# Minibinder design against a Sporosarcina anti-sigma factor antagonist

The target is an anti-sigma factor antagonist from Sporosarcina, possibly a single domain of the protein. Its binding site is a mostly helical surface, which a 67-residue minibinder covers with two helices. All structures here are models, and every effect on binding is predicted from them, not measured.

Target sequence: MADIEILDNGILVATLRGELDNHKANRIRTQISASIFTGQVRAVIWNLEGLGFMDSAGIGLILGRMRDLAPTGGETLILNPSTTMEKIFNFSGLGPNIRHCTVDMAIGEIGGVLHEQ

Starting binder: SPERRREIDRELDRLEEQRHEKLNQYIRVMRKIEEGGKATPEDEREVDRLIEEHQGIFKRYMEAMKQ

Modelled complex:
């Protein structure tokens, strides 16, 4: 199951648990894309601490939202992937987006960057 | 222009499809290695090839997104 929270500063936190199937990925895609398109969301944090596995469709979900954020230069962070998922993210070019930290620390990291504008 | 935007979107869609394919190939090789207990030299060369090909696809994707 996925929990989505949008903060007042335009950061969206998506907490994914269990396993991500194509049906769930499509629902999450629609919600997040809409929030980015309306200008409500300017950065996305993917909290994967409780996620066991994500297939190539799930990777596409993350990359597609990075594509949605590109016009505004929005940041994407991927938190606390399992060892197996980390290998997949590294292969996919997402290694630089990985953090091993709390959600609050990730929010602070993005908030610091946005405020320096 | 709307025409150029659609061309960029088609290129990004094409690149996403290629990335999906390379990730599936990578997962297949990693499963083969797990079943065999360790990587053979051929497995290592295949992983290196997939990484190189994916890096090229990813670079083109990022470049297209900037247009």
């Amino acid at each position: 199951m996925a929990d989505i929270e949008i903060l007042d500063n335009g950061i969206l936190v998506a907490t994914l648990r269990g396993e991500l199937d194509n049906h769930k990925a499509n629902r999450i895609r629609t919600q997040i894309s809409a929030s980015i398109f309306t200008g409500q969301v300017r950065a996305v944090i993917w909290n994967l601490e409780g996620l066991g596995f994500m297939d190539s469709a799930g990777i596409g979900l993350i990359l597609g939202r990075m594509r949605d954020l590109a016009p505004t230069g929005g940041e994407t962070l991927i938190l606390n992937p399992s060892t197996t998922m980390e290998k997949i993210f590294n292969f996919s070019g997402l290694g630089p987006n990985i953090r091993h930290c709390t959600v609050d620390m990730a929010i602070g990291e993005i908030g610091g960057v946005l405020h320096e504008q | 222009s709307p025409e150029r935007r659609r061309e960029i979107d088609r290129e990004l869609d094409r690149l996403e499809e290629q990335r999906h394919e390379k990730l599936n190939q990578y997962i297949r090789v990693m499963r083969k290695i797990e079943e065999g207990g360790k990587a053979t030299p051929e497995d290592e060369r295949e992983v290196d090839r997939l990484i190189e090909e994916h890096q090229g696809i990813f670079k083109r994707y990022m470049e297209a997104m900037k247009q």

At one end of the site, target Phe91 lies among binder Leu23, Tyr26, Leu50, Ile51 and His54. Target Ser56 and Leu63 lie toward the middle, and target Arg67 pairs with binder Asp9 and Asp13 at the far end. Each round mutates the binder and compares the result with the working design, the best so far.

## The hydrophobic face from Phe91 to Leu63

Round 1 makes L23E and Y61Q, and predicted binding is greatly reduced. Binder Leu23 in helix 1 rests against target Ser56, Ile59, Ile88 and Phe91, while Tyr61 in helix 2 only grazes target Leu63 and Arg67. The variant cannot be placed reliably, so its contacts are unknown. Burying a carboxylate in this largely nonpolar patch is a likely cost, though Y61Q may contribute.

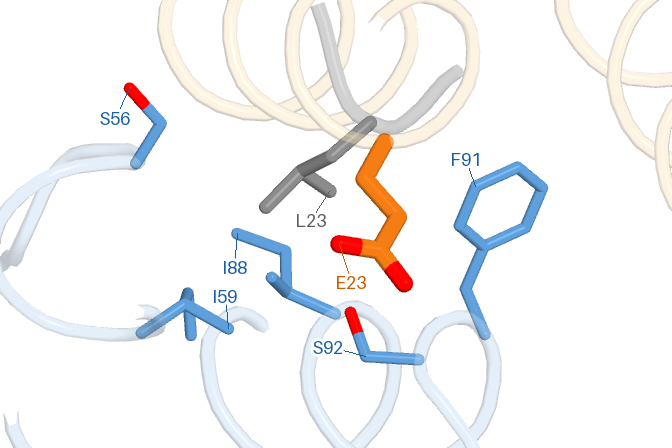
L23E beside target Ser56, Ile59, Ile88 and Phe91, with the old side chain gray, the new one orange and target residues blue. Each close-up shows one of several predicted models, with close polar atoms joined by dashes; the text counts only contacts that most of the models share.

With L12Q, R19Q, L50Y and I51P in round 2, the modelled interaction gets much weaker. Binder Leu12 originally leans on target Arg67, Arg19 on target Leu63, and Leu50 and Ile51 on target Phe91. No dependable complex emerges. Proline is a natural suspect, since it lacks the backbone NH needed to continue helix 2.

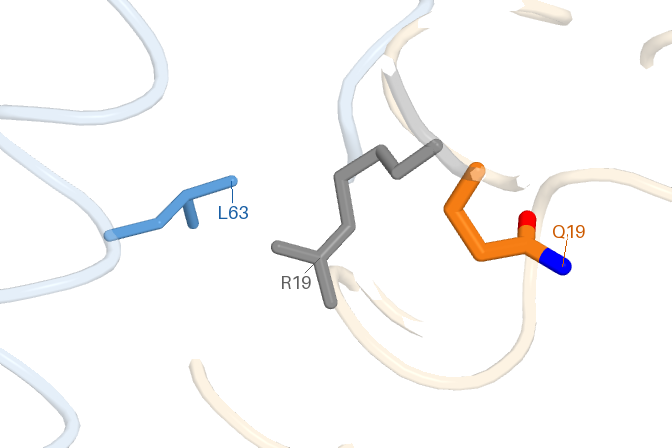
R19Q near target Leu63, with the variant laid onto the earlier design's pose.

Round 3 pairs E16H with L23M and is predicted to diminish binding sharply. Binder Glu16 has no persistent target contact at this stage, whereas Leu23 is central, and the variant's placement is uncertain. Methionine stays nonpolar, so the patch may need leucine's branched shape, but losing the acid at 16 could also matter.

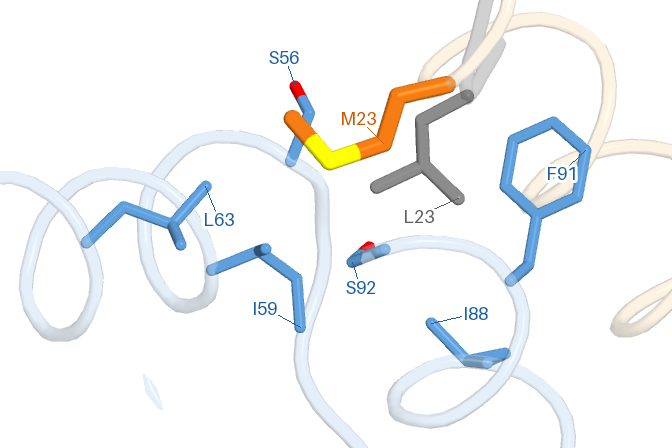
L23M among target Ser56, Ile59, Leu63, Ile88 and Phe91.

## The Arg67 and Ser56 contacts and their surroundings

D13L and R19H come in round 4, and predicted binding is reduced. Leucine cannot replace the salt bridge from binder Asp13 to target Arg67, and histidine offers target Leu63 a shorter, polar ring in place of arginine's long stem. Either could hurt, and the model is too uncertain to separate them.

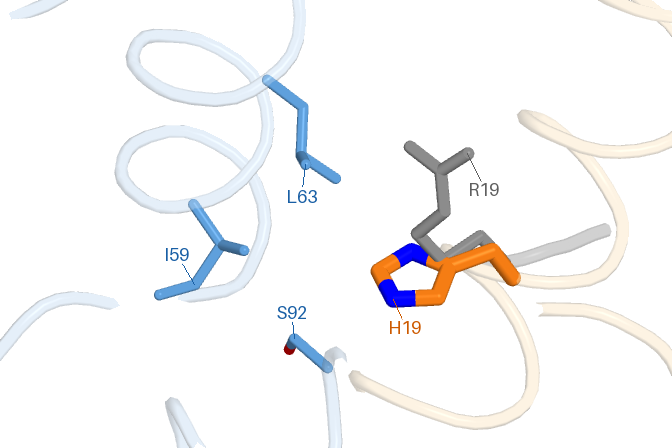
R19H near target Ile59, Leu63 and Ser92.

Round 5 tries H20D and Y26W; the modelled interaction gets weaker. Binder His20 lies against target Ser56 and hydrogen-bonds to it, while Tyr26 touches target Phe91. The variant has no trustworthy pose. Aspartate may be too short to stand in for histidine, although the larger ring at 26 is not tested separately.

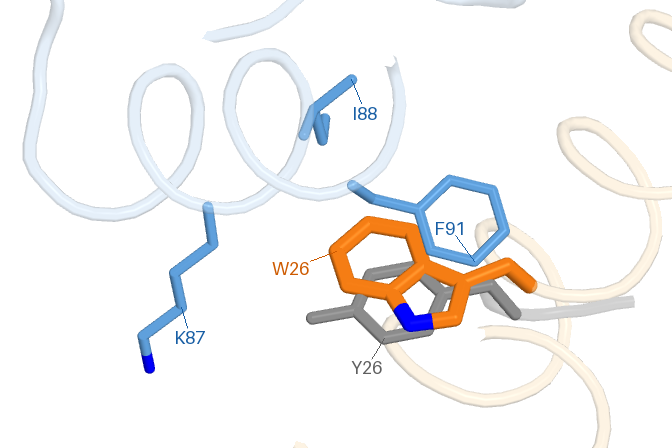
Y26W beside target Lys87, Ile88 and Phe91.

In round 6, D9N and K22W are predicted to diminish binding. Binder Asp9 holds target Arg67 through a salt bridge and a backbone hydrogen bond, and Lys22 just brushes target Phe91. The pair removes a charge at one end of the site and adds bulk at the other, with no reliable structure to show which matters.

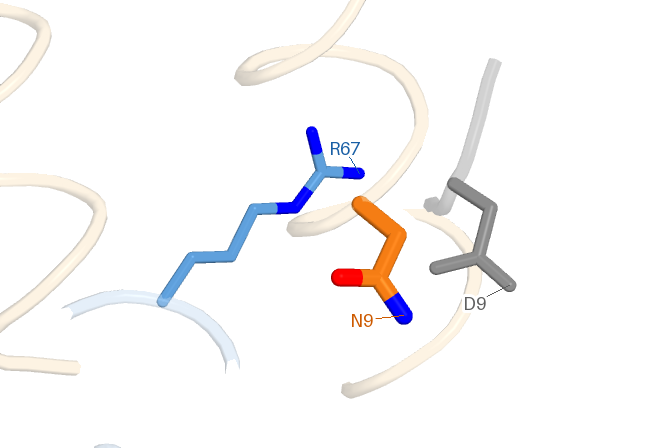
D9N next to target Arg67.

## Leu63 and the neighboring contacts

Round 7 introduces R19M and Q55A, and predicted binding is greatly improved. Binder Met19 lies against target Leu63 as arginine did, while position 55 in helix 2 has no lasting target contact before or after. Methionine plausibly gives Leu63 a flexible nonpolar partner without a charge to bury, and alanine may stabilize the helix, but neither is isolated. The gain comes even though binder Leu23 loses touch with target Ile88. Both mutations enter the working design.

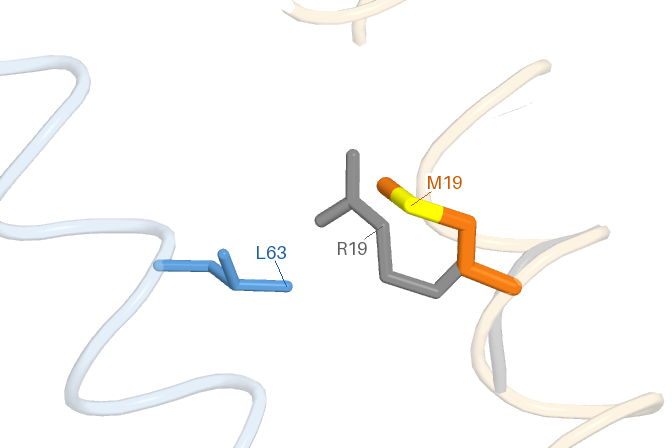
R19M against target Leu63.

After D13S, K22R, Y26F and I27V in round 8, the modelled interaction is much weaker. The salt bridge from binder position 13 to target Arg67 becomes a hydrogen bond. Binder Lys22 now rests on target Phe91, and arginine there only skims it. Phe26 keeps its contact with target Phe91, and Val27 meets target Ile88 more fully than isoleucine did. The lost charge pair and looser contact at 22 may outweigh that gain.

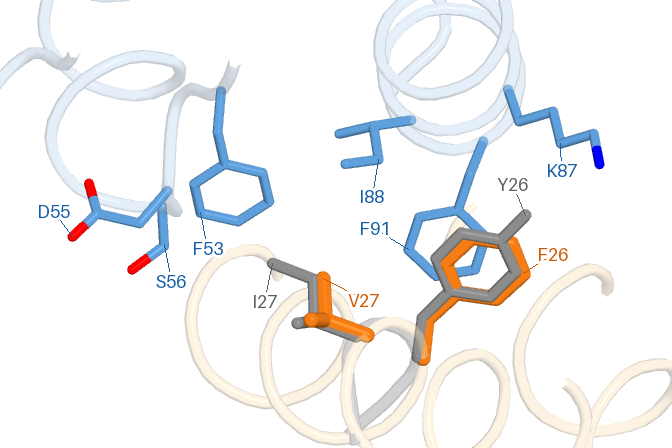
Y26F and I27V near target Ser56, Lys87, Ile88 and Phe91.

Round 9 combines R10Q and M65L, leaving predicted binding essentially unchanged. Binder position 10 makes no steady target contact in either form. Near the end of helix 2, Leu65 sits against target Arg67 and Ala70 just as methionine does, suggesting that either nonpolar side chain serves. Neither mutation is kept from this round.

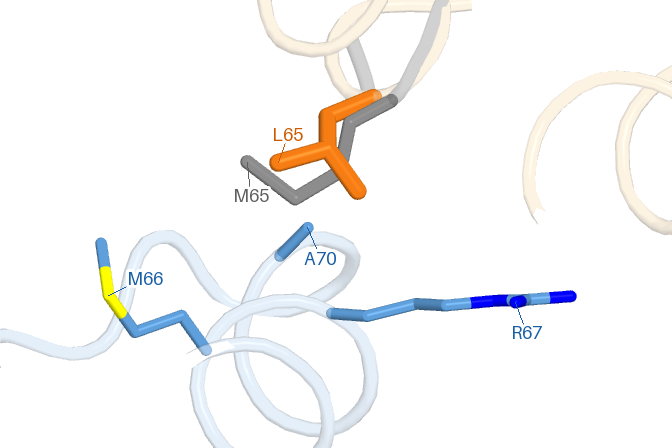
M65L beside target Met66, Arg67 and Ala70.

## The edges of the site

E16K and M30H, in round 10, are predicted to diminish binding greatly. In the working design, binder Glu16 now forms a salt bridge with target Arg67, and Met30 lightly touches target Thr84 and Ile88. The variant's pose is unresolved, but lysine would put a positive charge next to the arginine, a plausible source of repulsion.

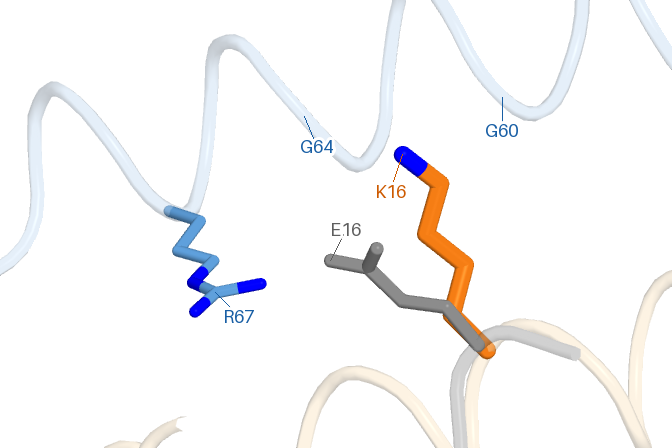
E16K near target Gly60, Gly64 and Arg67.

Round 11 brings L12F, Y26N, L50P and F58L, and predicted binding falls steeply. These change binder residues that meet target Arg67 (Leu12), Phe91 (Tyr26 and Leu50) and Gly93 (Phe58). No credible pose is found. Proline could distort helix 2, and the smaller residues at 26 and 58 would cover less of the target.

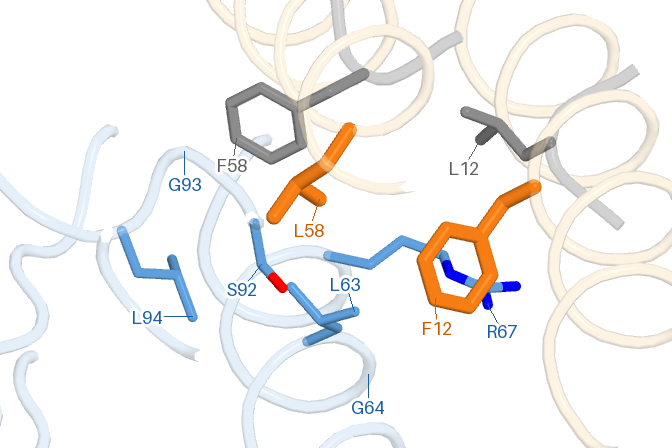
F58L and L12F around target Leu63, Arg67, Ser92 and Gly93.

For Y26W, R31I, I51Y and F58Q in round 12, the modelled interaction again gets much weaker. Binder Tyr26 and Ile51 both flank target Phe91, Arg31 grazes target Phe53, and Phe58 covers target Gly93. With the variant's placement in doubt, the cause is conjectural. Enlarging both 26 and 51 may crowd Phe91, and glutamine gives up the flat ring that suits a glycine surface.

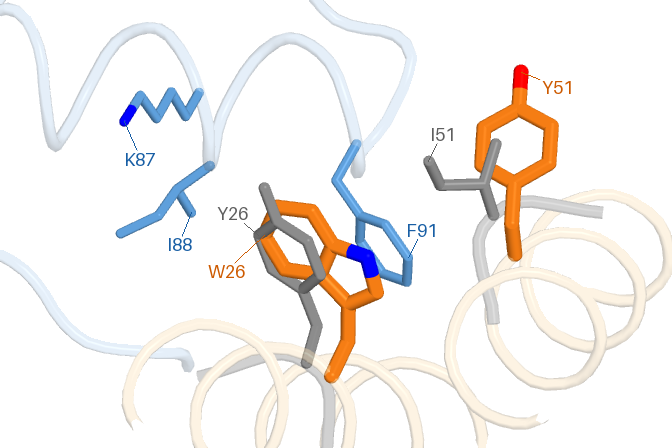
Y26W and I51Y around target Lys87, Ile88 and Phe91.

Round 13 tests L12E, K22R, I27M and M30L, and predicted binding is strongly reduced. Binder Glu12 stays against target Arg67 and adds a salt bridge, and Met27 reaches target Asp55 and Ile88. Arg22 loosens the contact with target Phe91, while Leu30 only brushes target Ile88. Elsewhere, binder Glu16 settles against target Arg67, and Tyr61 hydrogen-bonds to the backbone of target Leu63. These mostly added contacts do not explain the loss, although K22R also appears in round 8.

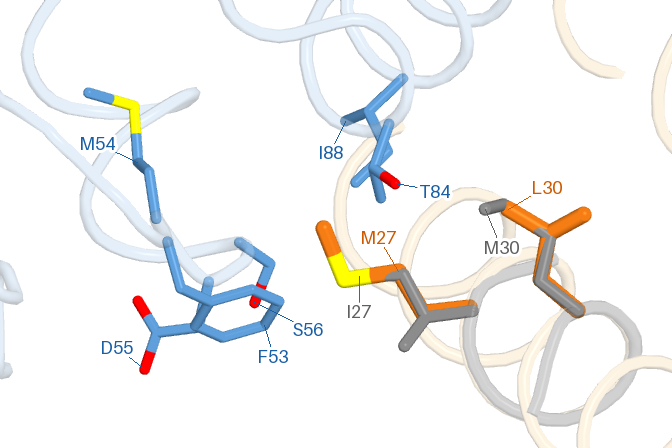
I27M and M30L near target Asp55, Thr84 and Ile88.

Round 14 applies L12Q, M19E, R31M and Y61E, which are predicted to diminish binding markedly. Binder Leu12 adjoins target Arg67, and Arg31 is at the fringe by target Phe53. Met19 rests on target Leu63, which Tyr61 also grazes. The variant does not dock convincingly, perhaps because it places two acids beside that nonpolar leucine.

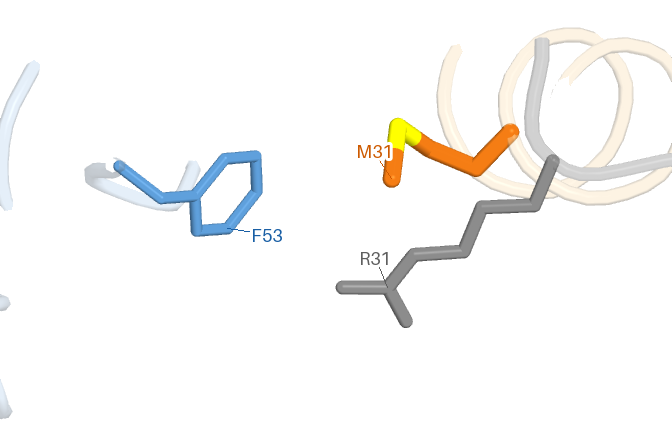
R31M near target Phe53, with the variant laid onto the earlier design's pose.

With L12F, K22L, N24D and L50F in round 15, predicted binding drops heavily. Binder Asn24 hydrogen-bonds to target Ser56, Lys22 and Leu50 border target Phe91, and Leu12 meets target Arg67. The new contacts cannot be read reliably. Aspartate loses asparagine's donor group, and the phenylalanines may be too bulky for the spaces leucine fills.

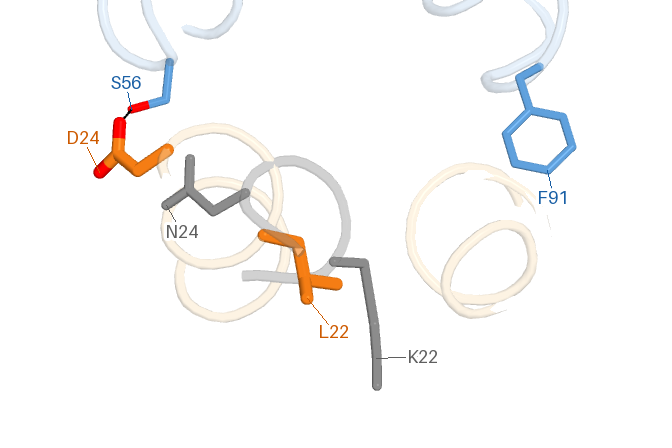
N24D and K22L near target Ser56 and Phe91.

## The Ile88 flank and the Met66–Arg67 end

Round 16 makes Y26W, I27L, Y61W and M65L, and the modelled interaction gets stronger. Binder Trp26 extends beyond target Phe91 to Lys87 and Ile88, and Leu27 turns a glancing contact with target Ile88 into a fuller one. Trp61 lies against target Leu63 and Met66, where tyrosine made only marginal contact. Leu65 retains target Arg67 and Ala70.

Broader nonpolar coverage at both ends probably explains the gain, with little owed to M65L, given round 9. Y26W also appears in rounds 5 and 12, so those losses may reflect its companion mutations or the different background. All four mutations join the working design.

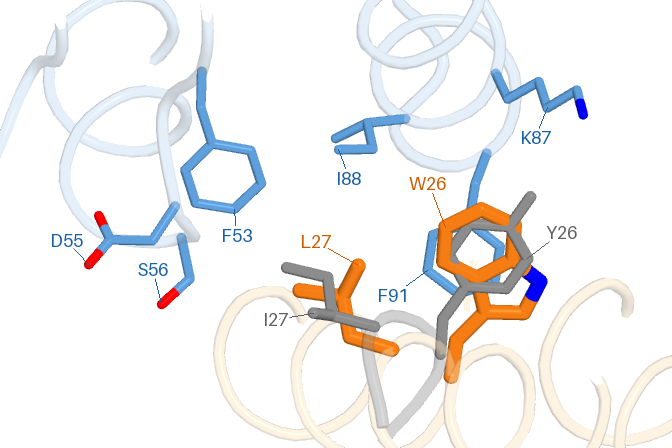
Y26W and I27L beside target Lys87, Ile88 and Phe91.

Round 17 carries D9N, E11L, E21D and E42A, and predicted binding is about the same. Binder Asn9 keeps the backbone hydrogen bond to target Arg67 and trades the salt bridge for another hydrogen bond. Positions 11, 21 and 42 form no stable target contacts either way. The charge at 9 thus seems dispensable here, which casts suspicion on K22W in round 6, albeit in a different background. The working design stays as it is.

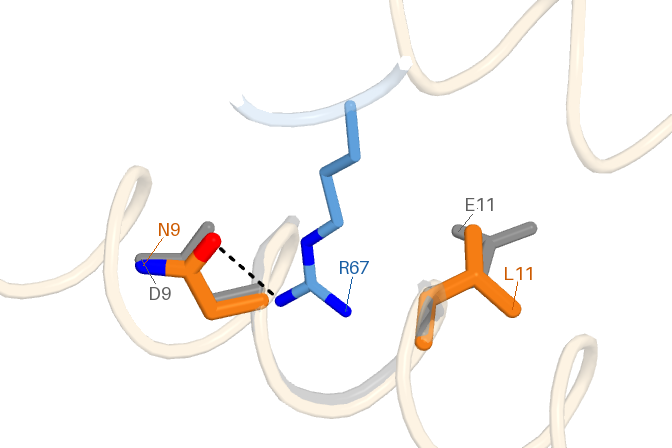
D9N and E11L, shown with target Arg67.

## The complete interface

The best design is that of round 16, carrying R19M, Y26W, I27L, Q55A, Y61W and M65L. Its predicted binding is greatly improved over the start, and its interface is modelled with confidence.

Final binder: SPERRREIDRELDRLEEQMHEKLNQWLRVMRKIEEGGKATPEDEREVDRLIEEHAGIFKRWMEALKQ

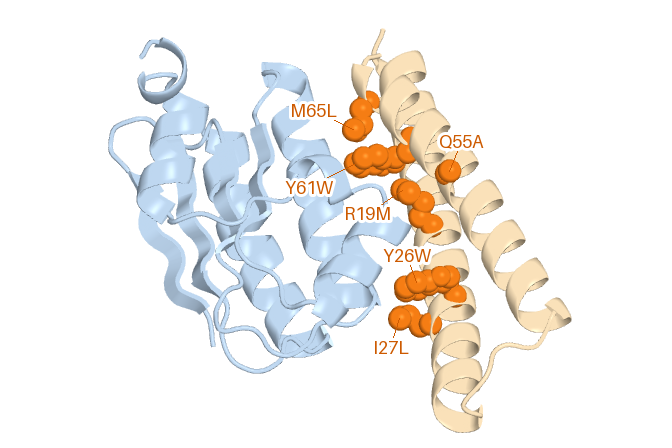
The final complex, with the target pale blue, the binder pale orange and side chains that differ from the start as orange spheres.

## What the target wants

The predictions favor close nonpolar coverage, though individual preferences are inferred from combined mutations. Around target Phe91 and Ile88, that means binder Leu23, Trp26, Leu27, Leu50 and Ile51, with His54 hydrogen-bonding to the Phe91 backbone and Phe58 over target Gly93. Target Leu63 suits Met19 and Trp61, and binder position 65 accepts leucine or methionine.

Among polar contacts, the models favor binder His20 and Asn24 at target Ser56. At target Arg67 they favor acids at 13 and 16 alongside Leu12, while position 9 tolerates asparagine.

They disfavor variants that put proline in helix 2, acids against the nonpolar face, lysine at 16, larger rings at 50 or 51, or replacements for Leu23 or Lys22. An extra salt bridge alone does not ensure better predicted binding.